Designing a minibinder against a Rossmann-fold oxidoreductase

A tryptophan was the landmark of this site, sitting on a helix beside strands rich in nonpolar side chains. The target was an oxidoreductase-family protein from Bacillota with an NAD-binding Rossmann fold, possibly one domain of a larger chain. Every structure and binding effect here was a computed estimate, and none was measured.

Target sequence: MERKIRWGLLGSGSIVDRWICGAKQLNDVEIVAVSSRTIESAQKMAQKHDIPLALEYEALLKRTDIDVVYIPVPHPAHKKMAIMAMEHGKSVLVEKPACVNEGELIEVLECAQNNNVFFMYKIFSDDEQDKVIIK

Starting binder, 72 residues: QRERFERNLRILRIILRIYYPIFREEDDDDRDTFVAVMPAPPDEEDDDAGGLYVAVATVTADGDDVDDFYYL

Computed backbone of the complex, before any changes:
Amino acid sequence: MERKIRWGLLGSGSIVDRWICGAKQLNDVEIVAVSSRTIESAQKMAQKHDIPLALEYEALLKRTDIDVVYIPVPHPAHKKMAIMAMEHGKSVLVEKPACVNEGELIEVLECAQNNNVFFMYKIFSDDEQDKVIIK
Amino acid sequence: QRERFERNLRILRIILRIYYPIFREEDDDDRDTFVAVMPAPPDEEDDDAGGLYVAVATVTADGDDVDDFYYL
Repeated sequence: MERKIRWGLLGSGSIVDRWICGAKQLNDVEIVAVSSRTIESAQKMAQKHDIPLALEYEALLKRTDIDVVYIPVPHPAHKKMAIMAMEHGKSVLVEKPACVNEGELIEVLECAQNNNVFFMYKIFSDDEQDKVIIK
Repeated sequence: QRERFERNLRILRIILRIYYPIFREEDDDDRDTFVAVMPAPPDEEDDDAGGLYVAVATVTADGDDVDDFYYL
């Protein structure tokens, strides 16, 4: 079987709890580390879900054994977190798009291209600002 | 590098599988659409060309995963 895809979680809270439950159903996913606004919140989440490491954001991104990071933050800070992660060579999943305009999206896409990683985000059915850009 | 592109596709499919059980706990009318953008595979022998693949994927109660791939 192929190597497991190794994940870092950049946030905590109930949406992350549900995401982890989904991820644990799979045999090709490993959750390596969790980070949160505070180390206490990260430690609590790690203990709750048996995640090996609770780390600060930068320490998580510096690890060489993480392939992809999950960013569940629903606020405008998503772009900065996503860019920082991609600059460390991590592929990114954003639960709610922080890139609400074309300029911000282009910036994120250029970062993904320059770092040879991918960027993925979820579109809500009611949000026309999240339209797919297709050529 | 081809290995990185194949890994990105694997990651994409894993993400869809993570959300499938979460979606089943919602109403059947709910749909989650994802956009994944990734560098084009380096299997082109033209070293001047760069591009992005855009994948549009919808997770529904019926279990369909990936609708389309587009090249930019």

The binder's helix ran across that tryptophan, Trp19, and over the target's Trp7, Phe118 and Met120. Its first strand paired with the target's backbone from Phe119 to Ile123. Each variant was made from, and compared with, the best design so far, called the parent sequence. Substitutions always refer to the binder.

I14R+V35L+A36G made the binder a worse partner in the prediction. The complex could not be placed reliably, so the new contacts were unknown. The binder's Ile14 had rested against the target's Ile5, Asp28 and Val29, while its Val35 and Ala36 belonged to the pairing strand. Glycine may have loosened that strand, but no substitution was tested alone here.

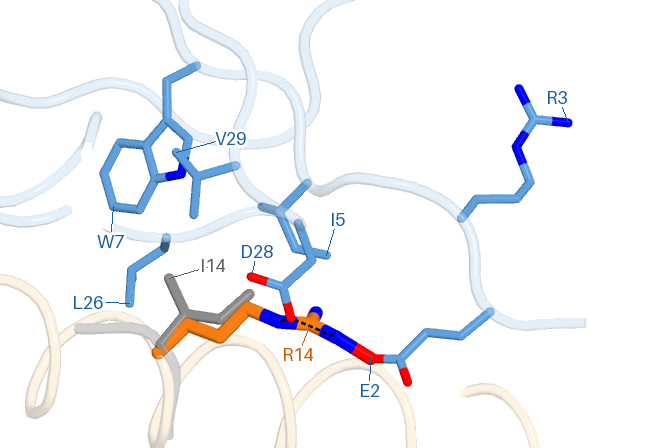
I14R near the target's Ile5, Asp28 and Val29, with the old side chain gray, the new one orange and target residues blue. Throughout, dashed lines are the polar contacts of just the one model drawn; the text follows the consensus of the predictions, so the two can differ.

N8R+M38E+Y71M was predicted to weaken binding, again without a trustworthy structure. The binder's Asn8 and Met38 had both touched the target's Phe118, whereas its Tyr71 only grazed the target's Lys135. Placing charged groups around a nonpolar ring may have been costly.

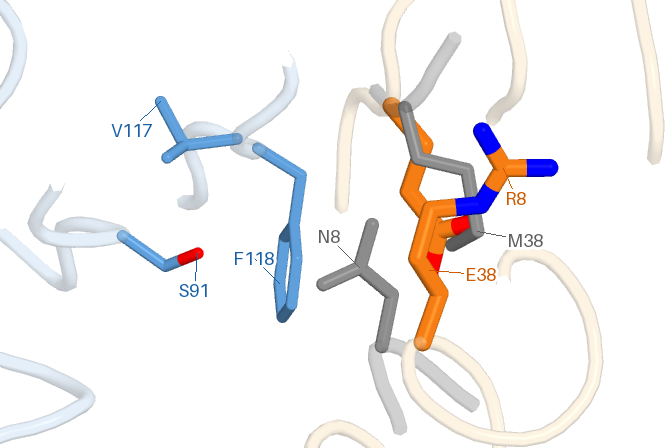
N8R and M38E with the target's Ser91, Val117 and Phe118.

The Y19D change seemed to hurt modelled binding, and left the binder's placement uncertain. Its Tyr19 had lain against the target's Trp19 and Leu93 and hydrogen-bonded to Glu95. A short aspartate presumably gave up that packing while bringing negative charge toward the glutamate.

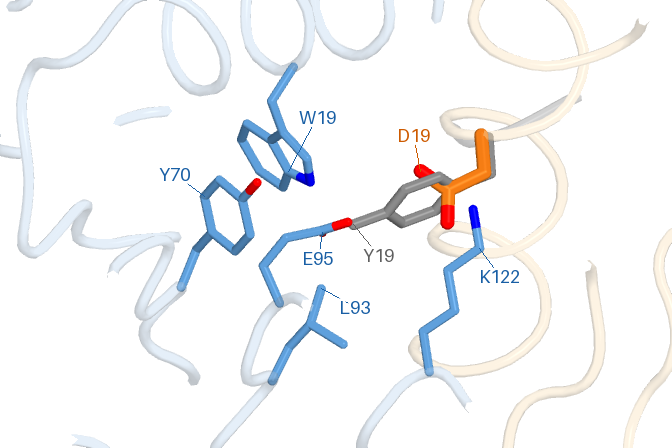
Y19D with the target's Trp19, Leu93, Glu95 and Lys122.

With I15L+E25Q, predicted binding was compromised and no dependable arrangement emerged. The binder's Ile15 had nestled among the target's Trp7, Leu93, Phe118 and Met120, and its Glu25 had formed a salt bridge with the target's Arg18. Either leucine's different branching or the lost charge could have been responsible.

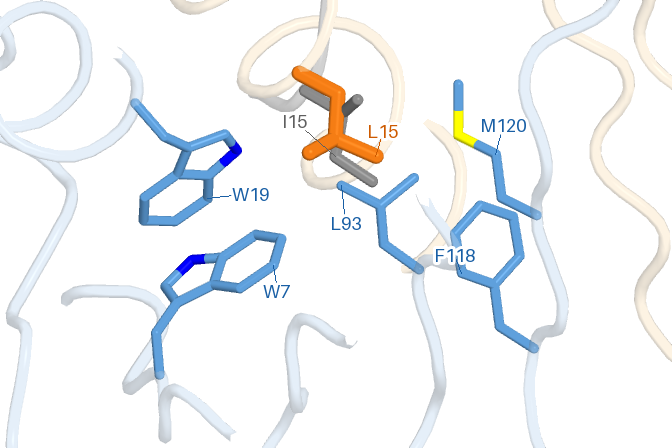
I15L among the target's Trp7, Leu93, Phe118 and Met120.

D32F made the binder bind better in the model, and this variant became the parent sequence. On the binder's first strand, Asp32 had formed a salt bridge with the target's Lys122. Phenylalanine gave up the bridge but still lay against the lysine, and the binder's Phe34 gained contact with the target's Leu93. Lysine has a long hydrocarbon stem, and covering it with a ring was apparently worth more than pairing with its charge.

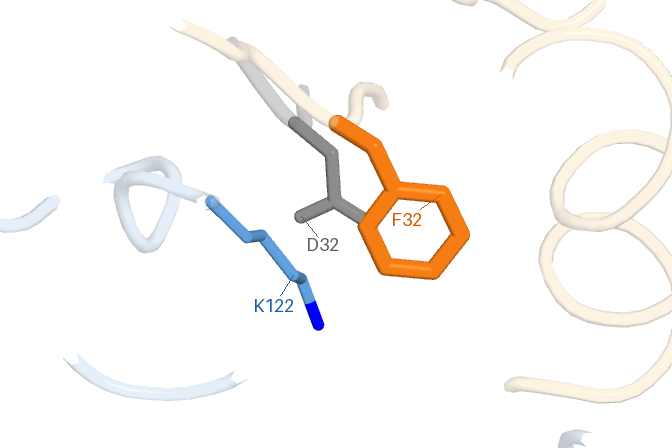
D32F beside the target's Lys122.

Y19E+F23L+V66I had essentially no effect on predicted binding, so the parent sequence stayed. The binder's Glu19 lost tyrosine's contact with the target's Trp19 and sat near the like-charged Glu95, but it formed a salt bridge with Lys122. That extra reach, compared with aspartate, may have offset the losses. Binder positions 23 and 66 made no lasting target contact.

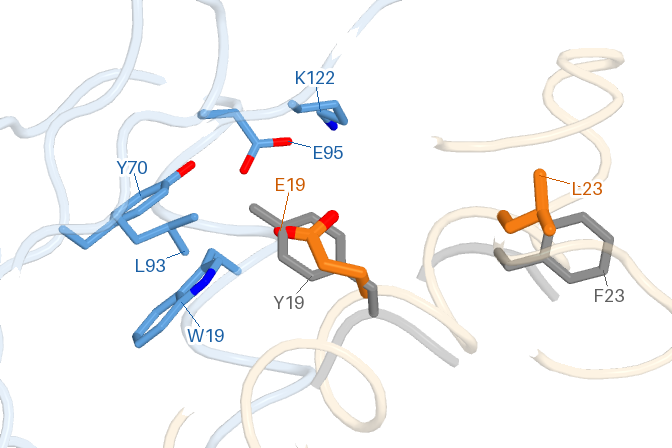
Y19E with the target's Trp19, Glu95 and Lys122.

The I22P+F32L+L52E change seemed to hurt predicted binding badly, leaving no credible complex. The binder's Ile22, Phe32 and Leu52 had touched the target's Arg18, Lys122 and Gln113, respectively. Proline could have distorted the helix, but the loss of the ring and the new charge on the second strand were also candidates.

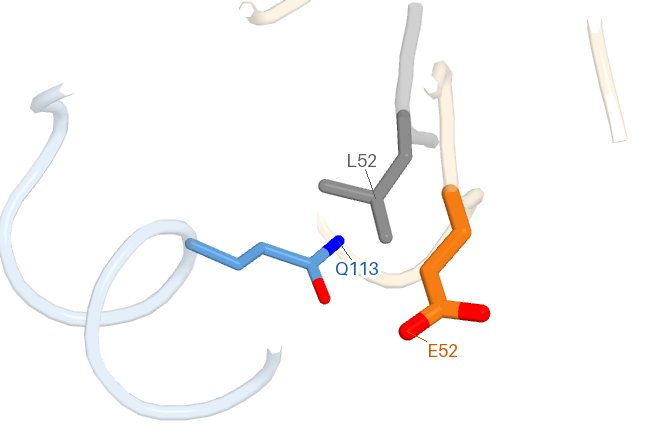
L52E near the target's Gln113, with the variant laid onto the earlier design's pose.

I18L+A36V left computed binding about where it was, and was not kept. In the binder's helix, Leu18 retained the target's Trp19 and Ala23 and exchanged Gly22 for Leu26. On the strand, Val36 added the target's Phe118 to Met120. The binder's Tyr19 lost touch with the target's Trp19, so gains and losses may have cancelled.

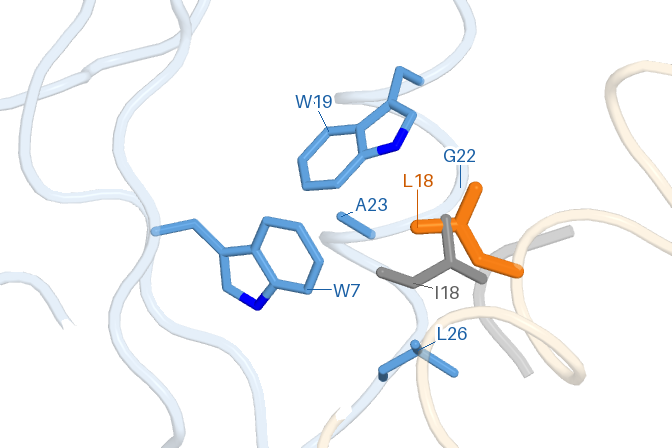
I18L with the target's Trp19, Gly22, Ala23 and Leu26.

I14R+D64I+L72Q made the binder a better predicted partner and gave the next parent sequence. The binder's Arg14 kept isoleucine's contacts with the target's Ile5 and Asp28, while adding salt bridges to Glu2 and Asp28 and hydrogen bonds to the target backbone. Arginine plausibly suited this acidic edge, and evidently did not always unsettle the complex as in the first variant. The binder's Ile64 and Gln72 had no persistent target contacts, but could still have contributed.

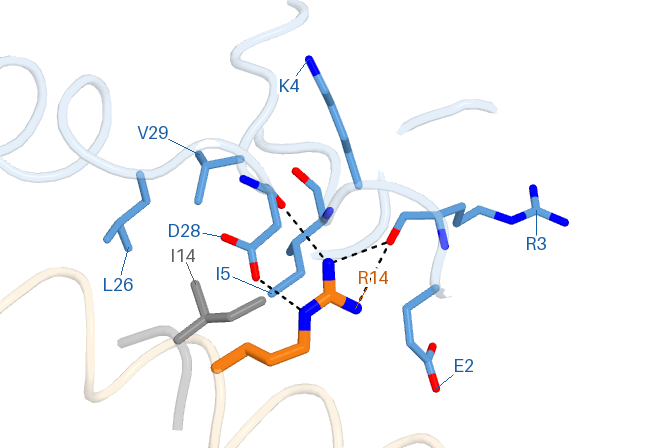
I14R with the target's Glu2, Arg3, Ile5 and Asp28.

I15A+E25L+P42E was predicted to weaken binding greatly, and the binder could not be positioned with confidence. Its Ile15 had touched the target's Trp7, Val68, Phe118 and Met120, its Glu25 had only brushed the target's Arg18, and its Pro42 lay in a loop without steady target contact. Lost packing and a more flexible loop were both possible causes.

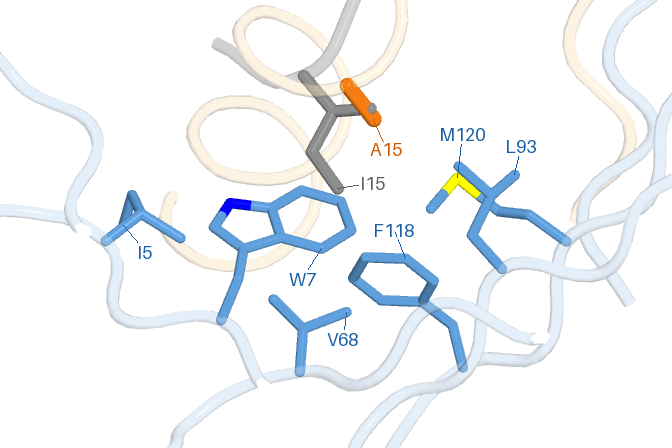
I15A among the target's Trp7, Val68, Phe118 and Met120.

The L12I+I15L+I18F change seemed to hurt in the model. Along the binder's helix, Ile12 shifted from the target's Met120 to Phe118, Leu15 lost Val68 and Met120, and Phe18 gained Gly22 but lost Trp7 and Val29. All the new side chains were nonpolar, which suggested that shape mattered as well as hydrophobicity.

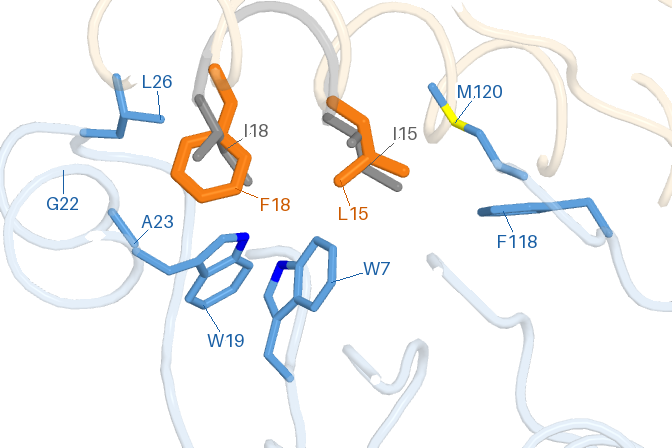
I18F and I15L with the target's Trp7, Trp19, Phe118 and Met120.

With Q1S+I15A+P21A, predicted binding improved, and all three substitutions entered the parent sequence. The binder's Ala15 still reached the target's Trp7 and Met120, while its Ile11 picked up the Val68 contact that position 15 gave up. Its Ala21 touched the target's Gln25, as proline had, and may have made a more regular helix. Its Ser1 just skimmed the target's Asn116. Alanine at 15 could therefore be accommodated, despite its earlier appearance in a poor variant.

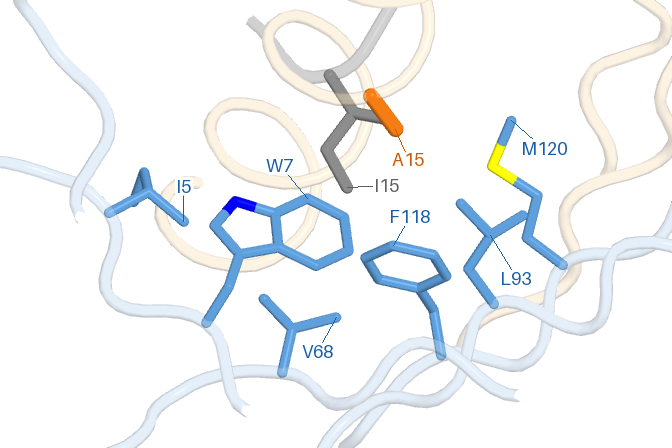
I15A with the target's Trp7, Val68, Phe118 and Met120.

A15D+D28Y+F32E made the binder a much worse partner in the prediction. Its Asp15 put a charge against the target's Trp7 and Met120, where shedding water would presumably be costly. Its Glu32 restored a salt bridge to the target's Lys122 but came close to the like-charged Glu95. In the binder's loop, Tyr28 lost aspartate's faint contact with the target's Arg18.

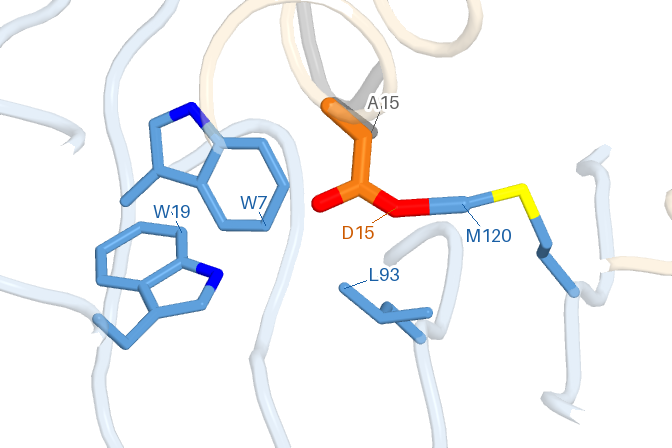
A15D with the target's Trp7, Trp19, Leu93 and Met120.

A15I+I64D, which restored two starting residues, was predicted to weaken binding. The binder's Ile15 regained the target's Phe118, while contacts shifted elsewhere along the helix, and position 64 remained without steady target contact. The contacts did not explain the decline. Alanine may have let the helix seat better, or Ile64 may have supported the binder's own sheet.

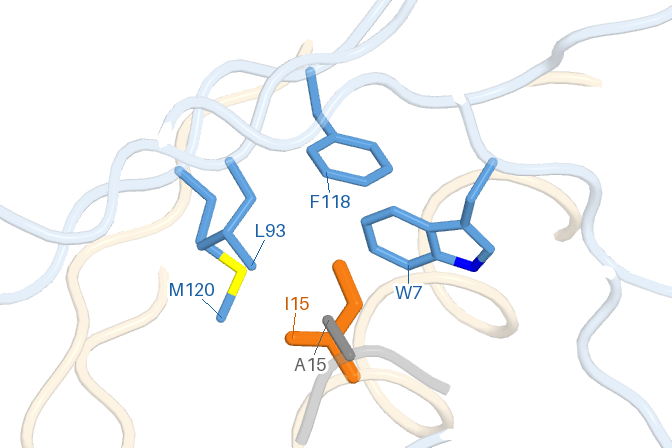
A15I with the target's Trp7, Phe118 and Met120.

The E25L+D30A+E44A change seemed to help modelled binding and was carried forward. The binder's Leu25 settled against the target's Gln25, which glutamate had hardly reached, and its Glu26 gained contact with the target's Arg18. The binder's Ala30 and Ala44 were loop residues with no regular target contact. Better packing or reduced negative charge could have helped. Of the poor I15A+E25L+P42E combination, only P42E had now not appeared in an improvement, making it the suspect, though unproven.

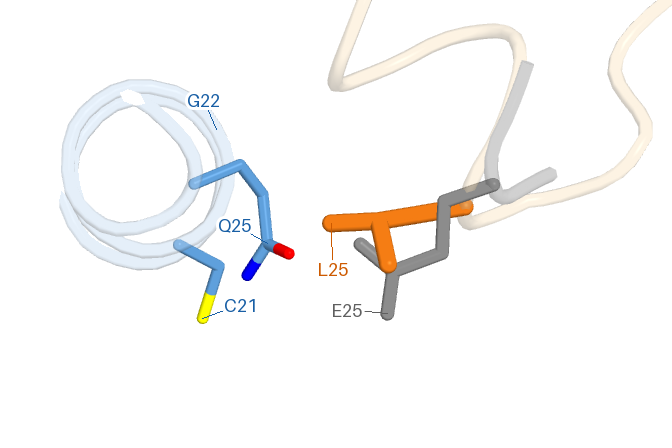
E25L with the target's Cys21, Gly22 and Gln25.

With Y19V+A21L, predicted binding was severely compromised. The binder's Val19 still touched the target's Trp19 but lost Leu93 and the hydrogen bond to Glu95, and unlike glutamate it offered no salt bridge in return. Its bulkier Leu21 exchanged the target's Gly22 for Leu26. The salt bridge from the binder's Arg17 to the target's Asp28 also vanished, suggesting that the helix had shifted.

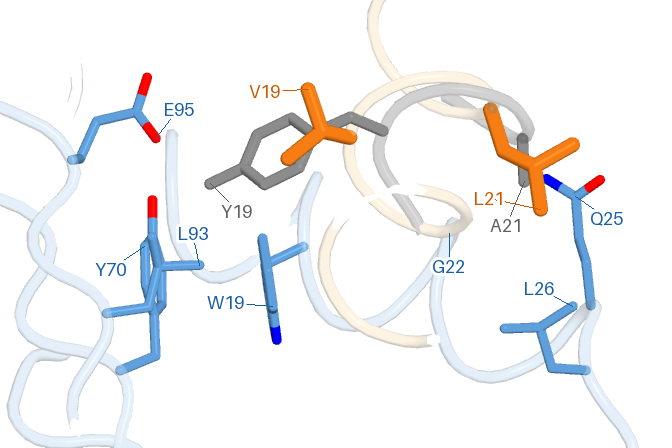
A21L and Y19V with the target's Trp19, Gly22, Leu26, Leu93 and Glu95.

R4K+L16A+F34Y made the binder bind far worse in the model. Its Lys4 preserved the contact with the target's Asn116, but its Ala16 no longer reached Met120, and its Tyr34 lost Leu93. Shortening one side chain and adding a hydroxyl to another probably disturbed the nonpolar patch shared by the binder's helix and strand, though their effects could not be separated.

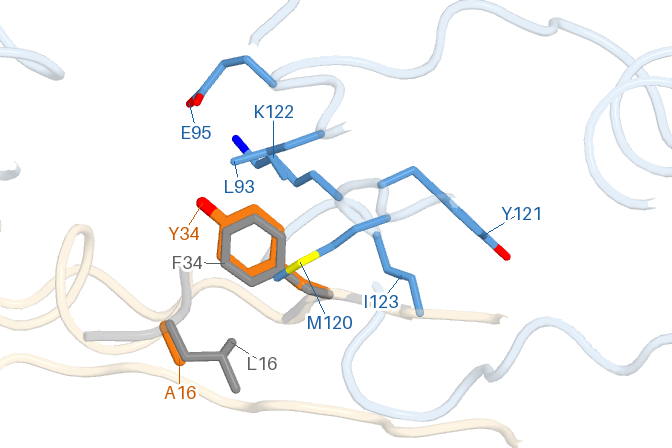
F34Y and L16A with the target's Leu93, Met120, Tyr121 and Lys122.

V35L had no appreciable effect on predicted binding and was not retained. Like valine, the binder's Leu35 lay against the target's Tyr121 and Ile123 and kept the backbone hydrogen bonding to Tyr121. Strand pairing uses main-chain atoms, which probably explained the tolerance for a similar side chain.

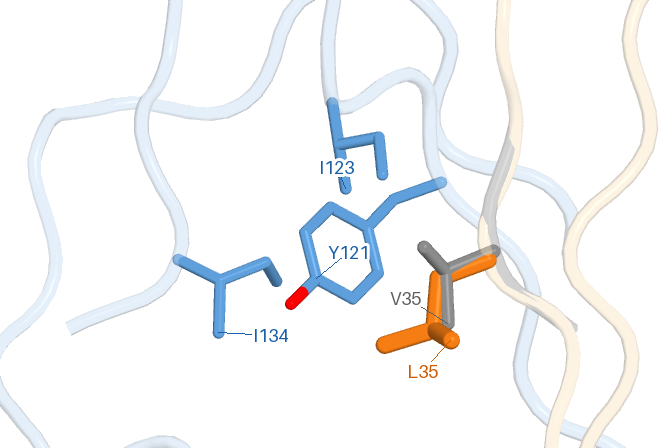
V35L with the target's Tyr121, Ile123 and Ile134.

The L12V+R14I change seemed to help predicted binding and was kept. The binder's Val12 touched the target's Phe118 as well as Met120. Its Ile14 surrendered the salt bridge to the target's Asp28 but stayed against Ile5 and Asp28, while its Arg10 regained contact with the target's Ile5 and the backbone of Arg3. Since both directions of the swap at position 14 appeared in improved variants, neither residue was shown to be superior.

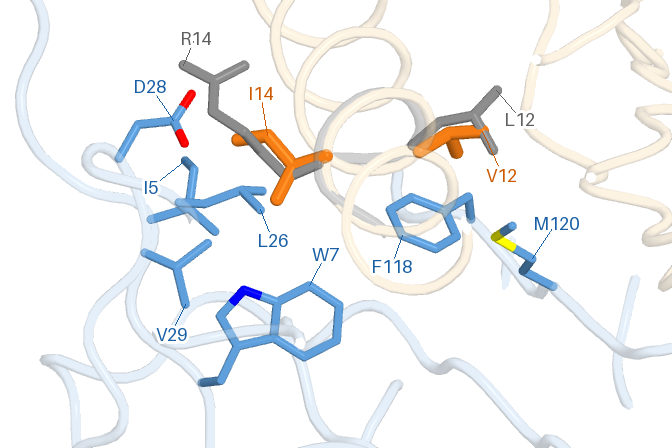
R14I and L12V with the target's Ile5, Asp28, Phe118 and Met120.

That variant was the best overall, with a confidently modelled interface and far better predicted binding than the start. It carried Q1S+L12V+I15A+P21A+E25L+D30A+D32F+E44A+D64I+L72Q.

Final binder: SRERFERNLRIVRIALRIYYAIFRLEDDDARFTFVAVMPAPPDAEDDDAGGLYVAVATVTADGIDVDDFYYQ

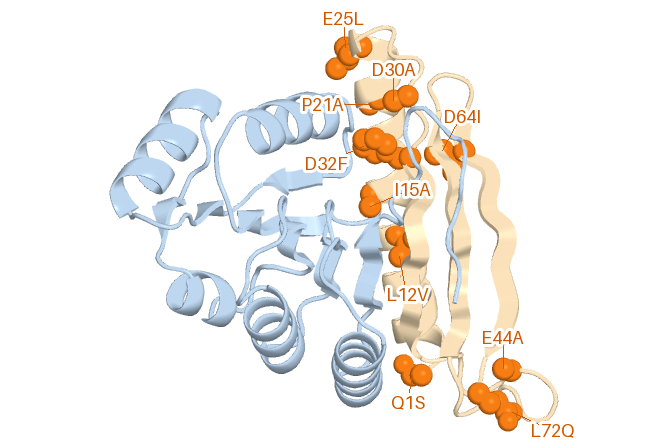
The whole final complex, with the target pale blue, the binder pale orange and side chains that differ from the start as orange spheres.

The predictions favored a nonpolar helix face over the target's Trp7, Trp19, Phe118 and Met120, supplied by the binder's Ile11, Val12, Ala15, Leu16 and Ile18. Binder position 19 did well with tyrosine, hydrogen-bonded to the target's Glu95, although glutamate was tolerated in one combination. Binder residues 33 to 37 paired with the target's strand, with Phe34 covering the adjacent nonpolar patch and either valine or leucine serving at 35. The clearest single gain was a ring at binder position 32 against the target's Lys122.

At the rim, the favored design set the binder's Arg7, Arg10 and Arg17 against the target's Asp67, Glu2 and Asp28, and its Glu26 and Asp28 against the target's Arg18. Its Ala21 and Leu25 met the target's Gln25. The predictions argued directly against aspartate at binder position 19. More tentatively, because the substitutions came in groups, they argued against charge at 8, 15 or 38, leucine at 15, valine at 19, proline at 22, glycine at 36, and shrinking Leu16 or adding a hydroxyl to Phe34.